# Designing a minibinder against a Methanococcoides DUF1801 protein

The site on this target, a DUF1801 domain-containing protein from Methanococcoides, posed a problem of mixed chemistry. Its strands displayed aromatic and aliphatic side chains among charges of both signs, and its loops were rich in lysine. A binder had to cover nonpolar surface while leaving nearby charges either paired or in water.

Target sequence: MEDEKQNIFNGLRFILSSYVPPLSVKIDESRRYDIYGTKPVQIGRTKKKDMFFAFIIIQKYHVGFYFSPIYTHKDRFDDATEELLHLLKGKSCFHIKRFNAAVFEDIRQLMDKGIKIYEEEGWV

Starting binder, 67 residues with four helices: DEEASVAAYTQILKDEELEDLIEQLMDNDDDAKILRLYRKILRVIRRKFGPRYVRVFRDYKSFFLIQ

Here is the predicted structure of the unmutated complex.
């Protein structure tokens, strides 16, 4: 239902916004919220002005939470909960279909670890 | 300038056809399918918005950095 997706999105946006600063917001809209690191990055041959961290988006059947650190530093997330891993699609997207406080707390813990990783890399 | 680039990137992301293709790409774990979807996305962007928007999308595609 669209109302539940909006509630999920709003809850996730509230969580993500607590990491601004040190992250910075690139897109802030009613159905999409994108946050990035703040420092220049070189990954292999690619140079970037800043490094993508996460975005949330209301999609047709779910709210997507796209979380870069689980892709860039996969080995740092071996302790992810079974509940959280069931939501993971592709390389970095969590499909969230229900408002769930336990999942939100798991996402907060992902954000805490992700920001630490980005600080270690000098990306934020 | 970055404001113009963010606006162009946002315009790409709001296109209904591109939104669907980007979702399919992001949900995929197969590198060959990811690459095929990525190339299709670039062709659609070029057709609908032109080559400047292709450059903008490539610059902001950080979640595809390994490609």
């Amino acid at each position: 239902m669209e109302d539940e997706k909006q509630n999920i999105f709003n809850g996730l946006r509230f969580i993500l916004s607590s990491y601004v600063p040190p992250l910075s917001v690139k897109i802030d809209e009613s159905r999409r919220y994108d946050i990035y690191g703040t420092k220049p990055v070189q990954i292999g041959r690619t140079k970037k002005k800043d490094m993508f961290f996460a975005f949330i988006i209301i999609q047709k059947y779910h709210v997507g939470f796209y979380f870069s650190p689980i892709y860039t530093h996969k080995d740092r997330f071996d302790d992810a909960t079974e509940e959280l891993l069931h939501l993971l699609k592709g390389k970095s997207c969590f499909h969230i279909k229900r408002f769930n406080a336990a999942v939100f707390e798991d996402i907060r813990q992902l954000m805490d670890k992700g920001i630490k990783i980005y600080e270690e890399e000098g990306w934020v | 300038d970055e404001e113009a680039s963010v606006a162009a990137y946002t315009q790409i992301l709001k296109d209904e056809e591109l939104e669907d293709l980007i979702e399919q790409l992001m949900d995929n774990d197969d590198d060959a399918k990811i690459l095929r979807l990525y190339r299709k996305i670039l062709r659609v962007i070029r057709r609908k918005f032109g080559p400047r928007y292709v450059r903008v999308f490539r610059d902001y595609k950080s979640f595809f950095l390994i490609q």

All structures and outcomes came from computation, and none was measured by experiment. In each round a script mutated the best binder so far, called the template. Mutations always refer to the binder, and target residues are identified as such.

## Helix 2 and the adjoining loop

When D27I+N28H was introduced in round 1, the predicted complex with the target was weaker. Binder D27, at the end of helix 2, had made a hydrogen bond to target H95 and a backbone-to-backbone bond with target G90. Isoleucine, which has no polar side-chain atoms, kept neither, while loop position 28 only grazed the target before and after. The lost bonds were a plausible cause, although the two mutations were not separated. The template was unchanged.

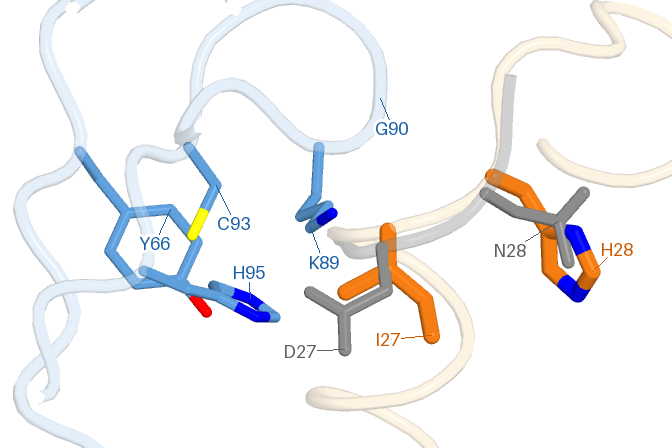
D27I+N28H near target Y66, K89, G90 and H95, with old side chains in gray, new ones in orange and target residues in blue. Here and below, any dashes link polar atoms that lie close in one sampled model; a bond that most other predictions lack is treated as absent in the text.

With M26F+D31Q introduced in round 2, the computed affinity fell sharply. Binder M26 on helix 2 had rested against target Y66, and binder D31 on helix 3 had formed a salt bridge with target K91. The variant could not be placed reliably on the target, so it was unclear whether the rigid ring or the missing charge mattered more. Both mutations were dropped.

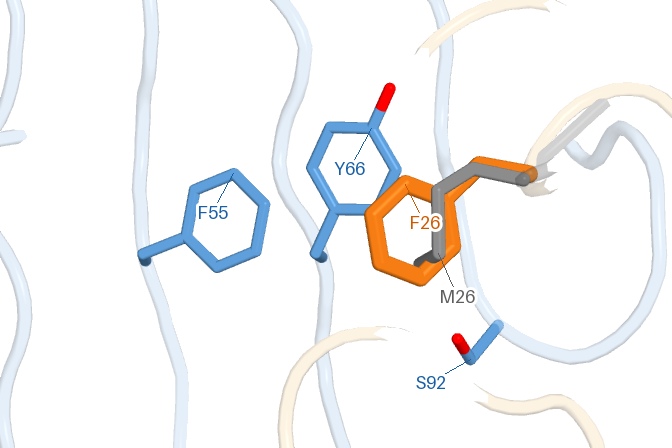
M26F near target F55, Y66 and S92, with the variant laid onto the template's pose.

## Helices 1, 2 and 4 against the strands

After Y9G in round 3, the binder was predicted to hold the target far more loosely than the template did. Binder Y9 on helix 1 had lain against target I27, and without it no dependable binding arrangement emerged. Glycine removes the whole side chain and also favors helices poorly, so both packing and helix stability may have suffered. The tyrosine stayed.

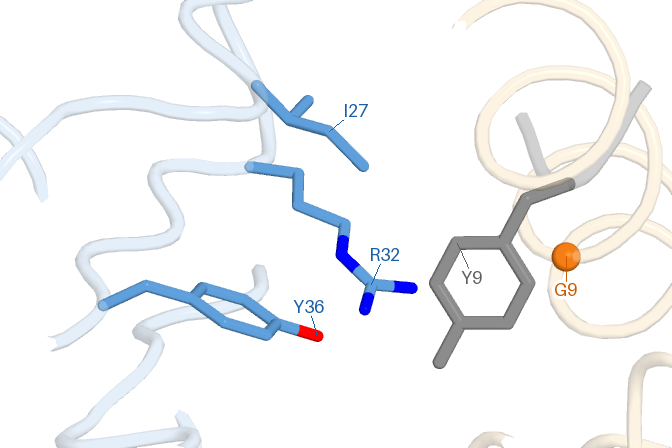
Y9G with target I27, R32 and Y36.

Given F63L in round 4, the variant was expected to roughly equal the template in binding. Binder F63 on helix 4 had contacted target F52 and F55, whereas leucine found no consistent partner. Binder M26 gained a contact with target F55, which may have made up for the missing ring. The mutation was not adopted.

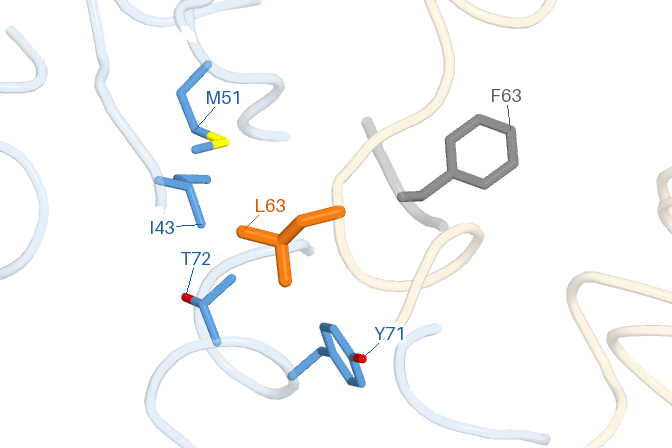
F63L with target I43, M51, Y71 and T72, the old binder laid onto the new pose.

Round 5 concerned E2R+L13Y, and predicted binding worsened. On helix 1, binder E2 had formed salt bridges with target K26 and K49, which arginine exchanged for a hydrogen bond to the backbone of target V25. Binder Y13 kept the leucine's contact with target R32, reached target I57 and hydrogen-bonded to target E29. Binder Y9 and T10 also gained hydrogen bonds, but binder V6 and Y60 came off target K26. Reversing a charge beside two lysines may have been costly, though the pairing left that unproven. Neither mutation was kept.

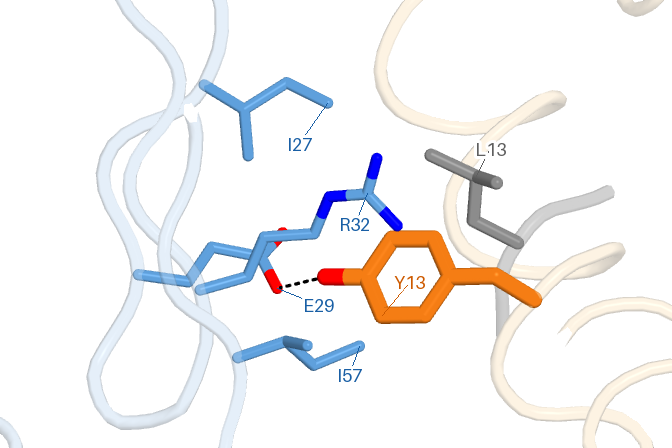
L13Y among target I27, E29, R32 and I57.

When E19W was introduced in round 6, the modelled complex was weaker. Binder E19 on helix 2 had only brushed target I57 and I58, and the variant's placement was uncertain. Tryptophan put a bulky, uncharged ring at the edge of the interface, but the contacts did not explain the loss. The template kept its glutamate.

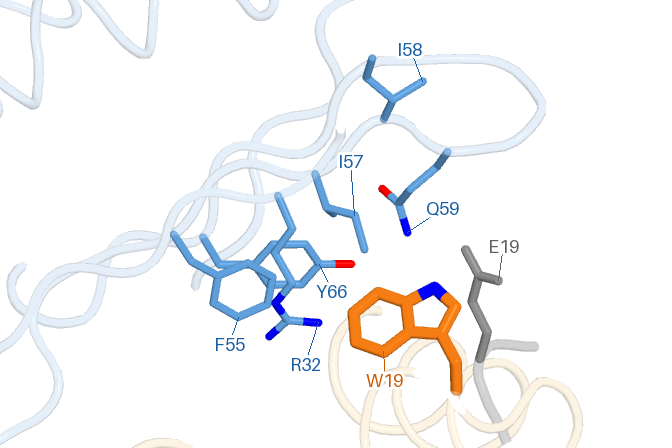
E19W with target R32, F55, I57, I58, Q59 and Y66.

With L13Q+M26K introduced in round 7, the predicted affinity dropped steeply. Binder L13 had leaned on target R32 and binder M26 on target Y66, and the variant gave no trustworthy complex. Both mutations put polar groups where nonpolar side chains had met the target. The cost of stripping water from those groups was one possible reason, and the pair was discarded.

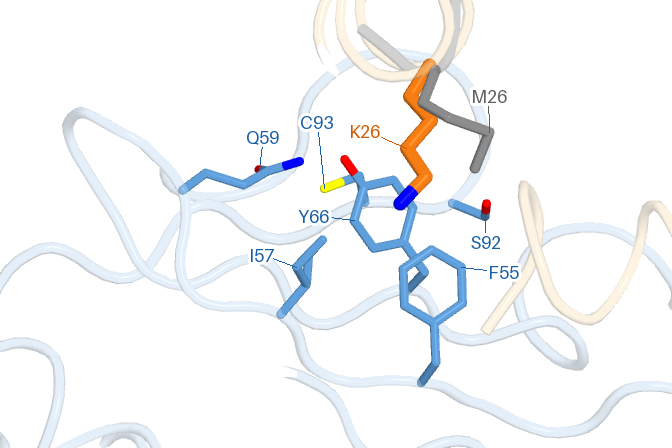
M26K near target F55, I57, Q59 and Y66, with the variant superimposed on the template's pose.

After T10K in round 8, the binder was predicted to hold the target more tightly than the template did. Threonine on helix 1 had scarcely reached target I27 and E29. The longer lysine lay against the isoleucine and formed a salt bridge with the glutamate, so its hydrocarbon stem and charged tip each appeared to find a suitable partner. Elsewhere, binder D27 gained a hydrogen bond to target Y66, binder K14 lost its bridge to target E29, and binder V6 left target K26. T10K entered the template.

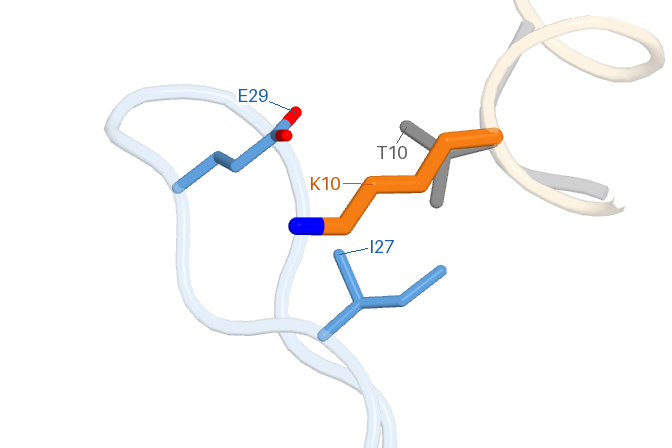
T10K beside target I27 and E29.

## The binder's loops and the ends of its helices

Given N28S+I66P in round 9, the variant was expected to surpass the template in binding. Loop position 28 still only skimmed target G90 and K91, and position 66 in the tail had no lasting contact in either form. The differences lay elsewhere: binder S62 met target F55, binder F64 met target T72, and binder K14 recovered its bridge to target E29. Some contacts disappeared, including the bond from binder D27 to target Y66. Proline restricts the backbone and might have repositioned the end of helix 4, but neither mutation could be credited alone. Both were carried forward.

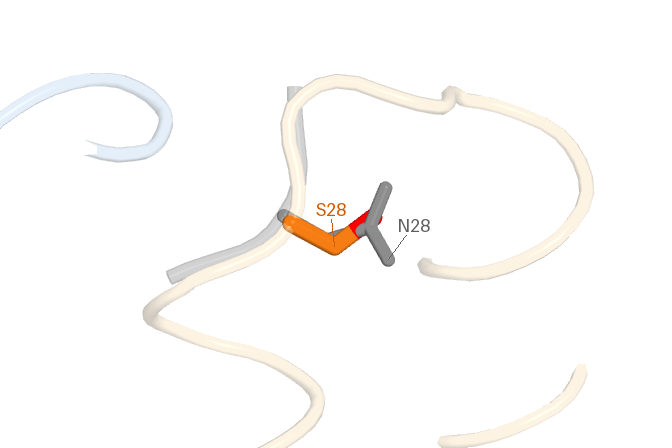
N28S, with no target residue near enough to be drawn.

Round 10 tested L13Y by itself, and computed binding worsened. Tyrosine sat against target R32 just as leucine had, without the additional contacts seen in round 5. On helix 4, binder D59 and Y60 lost backbone hydrogen bonds with target K48 and Y36, respectively. The larger ring on helix 1 may have shifted how the whole binder sat, and leucine was retained.

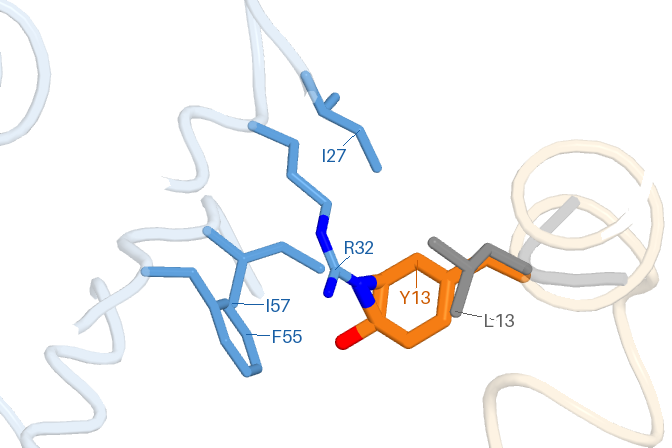
L13Y with target I27, R32, F55 and I57.

When E2D+Y60W was introduced in round 11, the predicted complex was much weaker. The shorter aspartate preserved the salt bridges to target K26 and K49. Binder Y60 had contacted target K26 and made a backbone hydrogen bond with target Y36, whereas tryptophan made only glancing contact with target D34 and Y36. Among other shifts, binder K14 lost its bridge to target E29. The contacts suggested a poor fit for the larger ring, though E2D could not be cleared. The template stood.

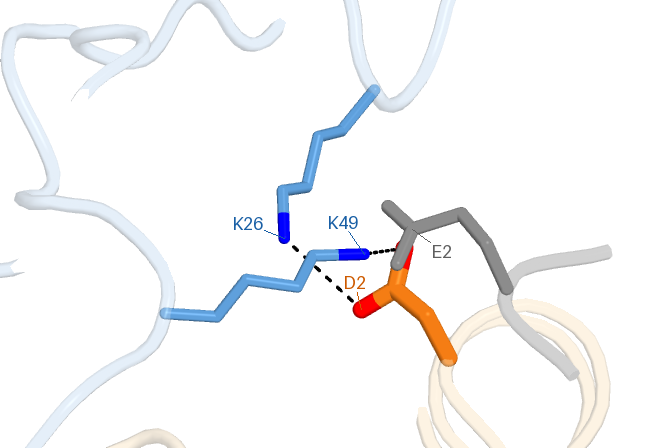
E2D with target K26 and K49.

## Around target G90 and K91

With D29A introduced in round 12, the computed affinity fell. Binder D29, in the loop before helix 3, had paired with target K91, while alanine merely rested on target G90. Binder K14, D59 and S62 also lost contacts with target E29, K48 and F52, respectively. The aspartate may have mattered for its charge or for the shape it gave the loop, and it was retained.

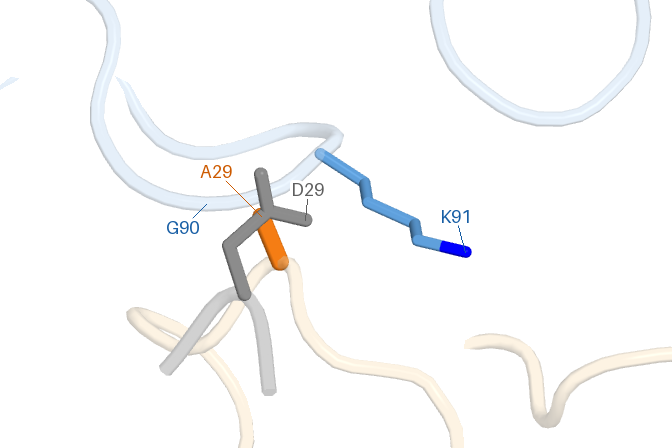
D29A beside target G90 and K91.

After S28L+I34L in round 13, the binder was modelled as holding the target far more loosely than the template did. Position 28 stayed at the margin of the interface, and position 34 on helix 3 still touched target K91. However, binder D29 exchanged its salt bridge to that lysine for contact with target G90, and binder Y60 exchanged its hydrogen bond with target Y36 for simple packing. The mutated residues' own contacts did not account for so large a loss. Neither was adopted.

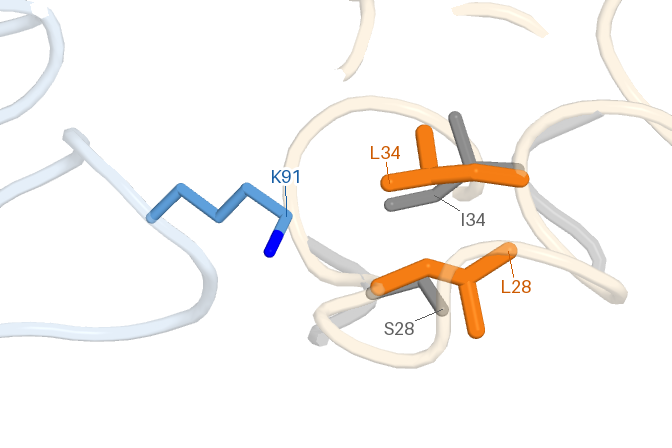
S28L+I34L with target K91.

Given D29A+I34T in round 14, the variant was expected to fall well short of the template in binding. Both binder residues had engaged target K91, D29 by charge and I34 by nonpolar contact, and the variant had no reliable placement. Since D29A alone had cost less, the smaller, more polar threonine probably added to the damage, either at the interface or within the binder's fold. The pair was rejected.

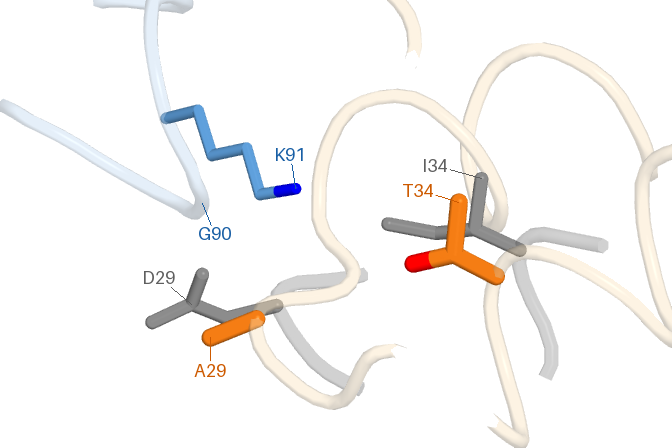
D29A+I34T near target G90 and K91.

Round 15 concerned D31Y, and predicted binding worsened greatly. A large neutral ring replaced the helix 3 carboxylate that had paired with target K91, and no convincing complex resulted. Lost attraction, added bulk or a disturbed helix start could each have contributed. The neutral glutamine of round 2 had also been part of a large loss. Aspartate stayed.

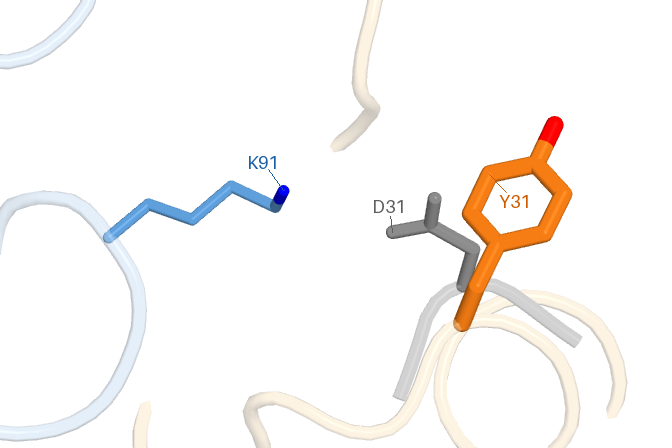
D31Y beside target K91.

When D27L+R58Y was introduced in round 16, the computed complex was far weaker. Binder D27 had hydrogen-bonded to target H95, while binder R58 on helix 4 had hardly reached target K48. The variant's placement was too uncertain for new contacts to be read. As in round 1, a nonpolar residue at position 27 accompanied a loss, but again a second mutation prevented firm attribution. The template was unchanged.

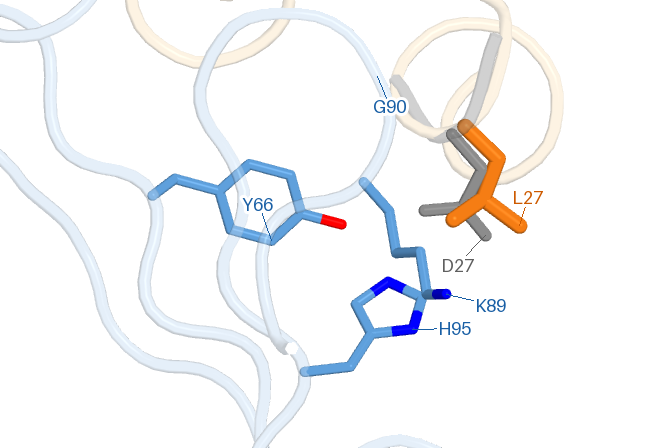
D27L near target Y66, K89, G90 and H95, with the variant overlaid on the template's pose.

## Helix 4 and its target neighbors

With Q11K+K61S introduced in round 17, the predicted affinity rose sharply. Binder K61 on helix 4 had sat close to target K48, placing two positive charges together. Serine had no persistent target contact, nor did either residue at position 11 on helix 1. Neighboring binder S62 gained a hydrogen bond to target K48 as binder D59 lost one, and binder K10 added packing against target E29.

Relief of charge repulsion was a reasonable inference, although K61S was never tested without Q11K. The gain came even though binder D29 and D31 both lost their salt bridges to target K91, with D29 settling against target G90. Those bridges were therefore probably not the whole reason that the aspartates had been hard to replace. Both mutations joined the template.

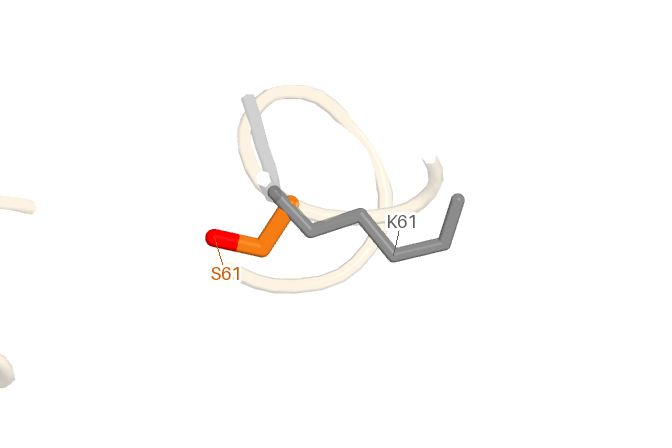
K61S, with no target residue lying close enough to show.

After D29N+F64M in round 18, the binder was predicted to hold the target more loosely than the template did. Asparagine kept the contact with target G90 and added a hydrogen bond to its backbone, and binder D31 regained its bridge to target K91. Binder F64 had lain against target F55 and Y66 and made a backbone hydrogen bond with target K91, none of which methionine maintained. Binder M26 and F63 also parted from target F55 and Y66, respectively. Loosening this aromatic cluster may have outweighed the polar gains, though D29N could also have contributed. Both were dropped.

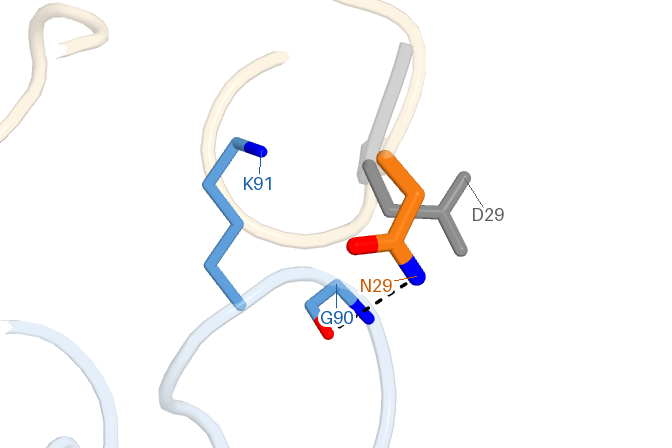
D29N next to target G90 and K91.

Given F64Y in round 19, the variant was expected to bind about as well as the template. Tyrosine reproduced the packing against target F55 and Y66 and the backbone bond with target K91. The ring apparently did the same job and the hydroxyl found no new partner, so phenylalanine remained.

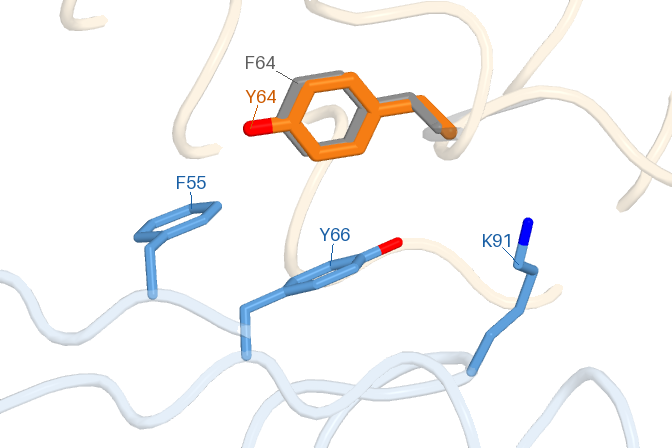
F64Y with target F55, Y66 and K91.

## The whole interface

The best design was the template from round 17, carrying T10K+Q11K+N28S+K61S+I66P. It was predicted to bind far better than the starting design, and its interface was modelled with confidence.

Final sequence: DEEASVAAYKKILKDEELEDLIEQLMDSDDDAKILRLYRKILRVIRRKFGPRYVRVFRDYSSFFLPQ

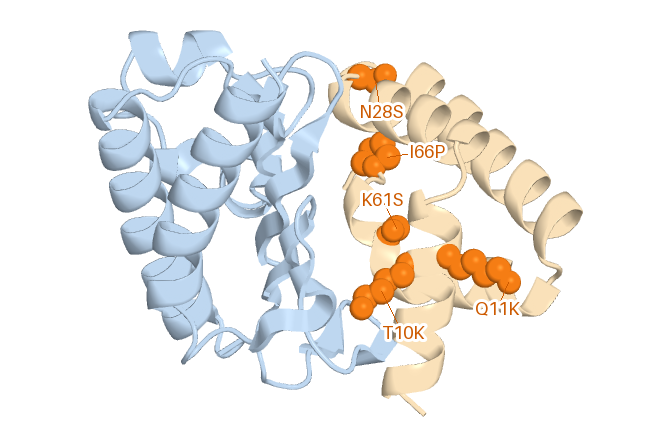
The final complex, with the target in pale blue, the binder in pale orange and side chains that differ from the start as orange spheres.

On helix 1, the predictions favored nonpolar packing flanked by complementary charges. Binder Y9 covered target I27, binder L13 met target R32, and an acid at position 2 faced target K26 and K49. Lysine at position 10, reaching both target I27 and E29, was the only gain traced to a single mutation, and binder K14 shared its acidic partner.

At the target's aromatic patch, they favored binder M26, F63 and F64 against target F55 and Y66. Position 64 accepted either phenylalanine or tyrosine, and position 63 tolerated leucine in the starting design. Around that patch, binder D27 bonded to target G90 and H95, binder Y60 to target Y36, and binder S62 to target K48. Near target K91, the preferred binder kept I34 and its aspartates at 29 and 31, even without their salt bridges.

The predictions argued directly against glycine at binder position 9, tyrosine at 13 or 31, tryptophan at 19 and alanine at 29. More tentatively, because the evidence came from paired mutations, they argued against a nonpolar residue at 27, a ring or a positive charge at 26, tryptophan at 60, and positive charges facing the target's lysines from positions 2 and 61.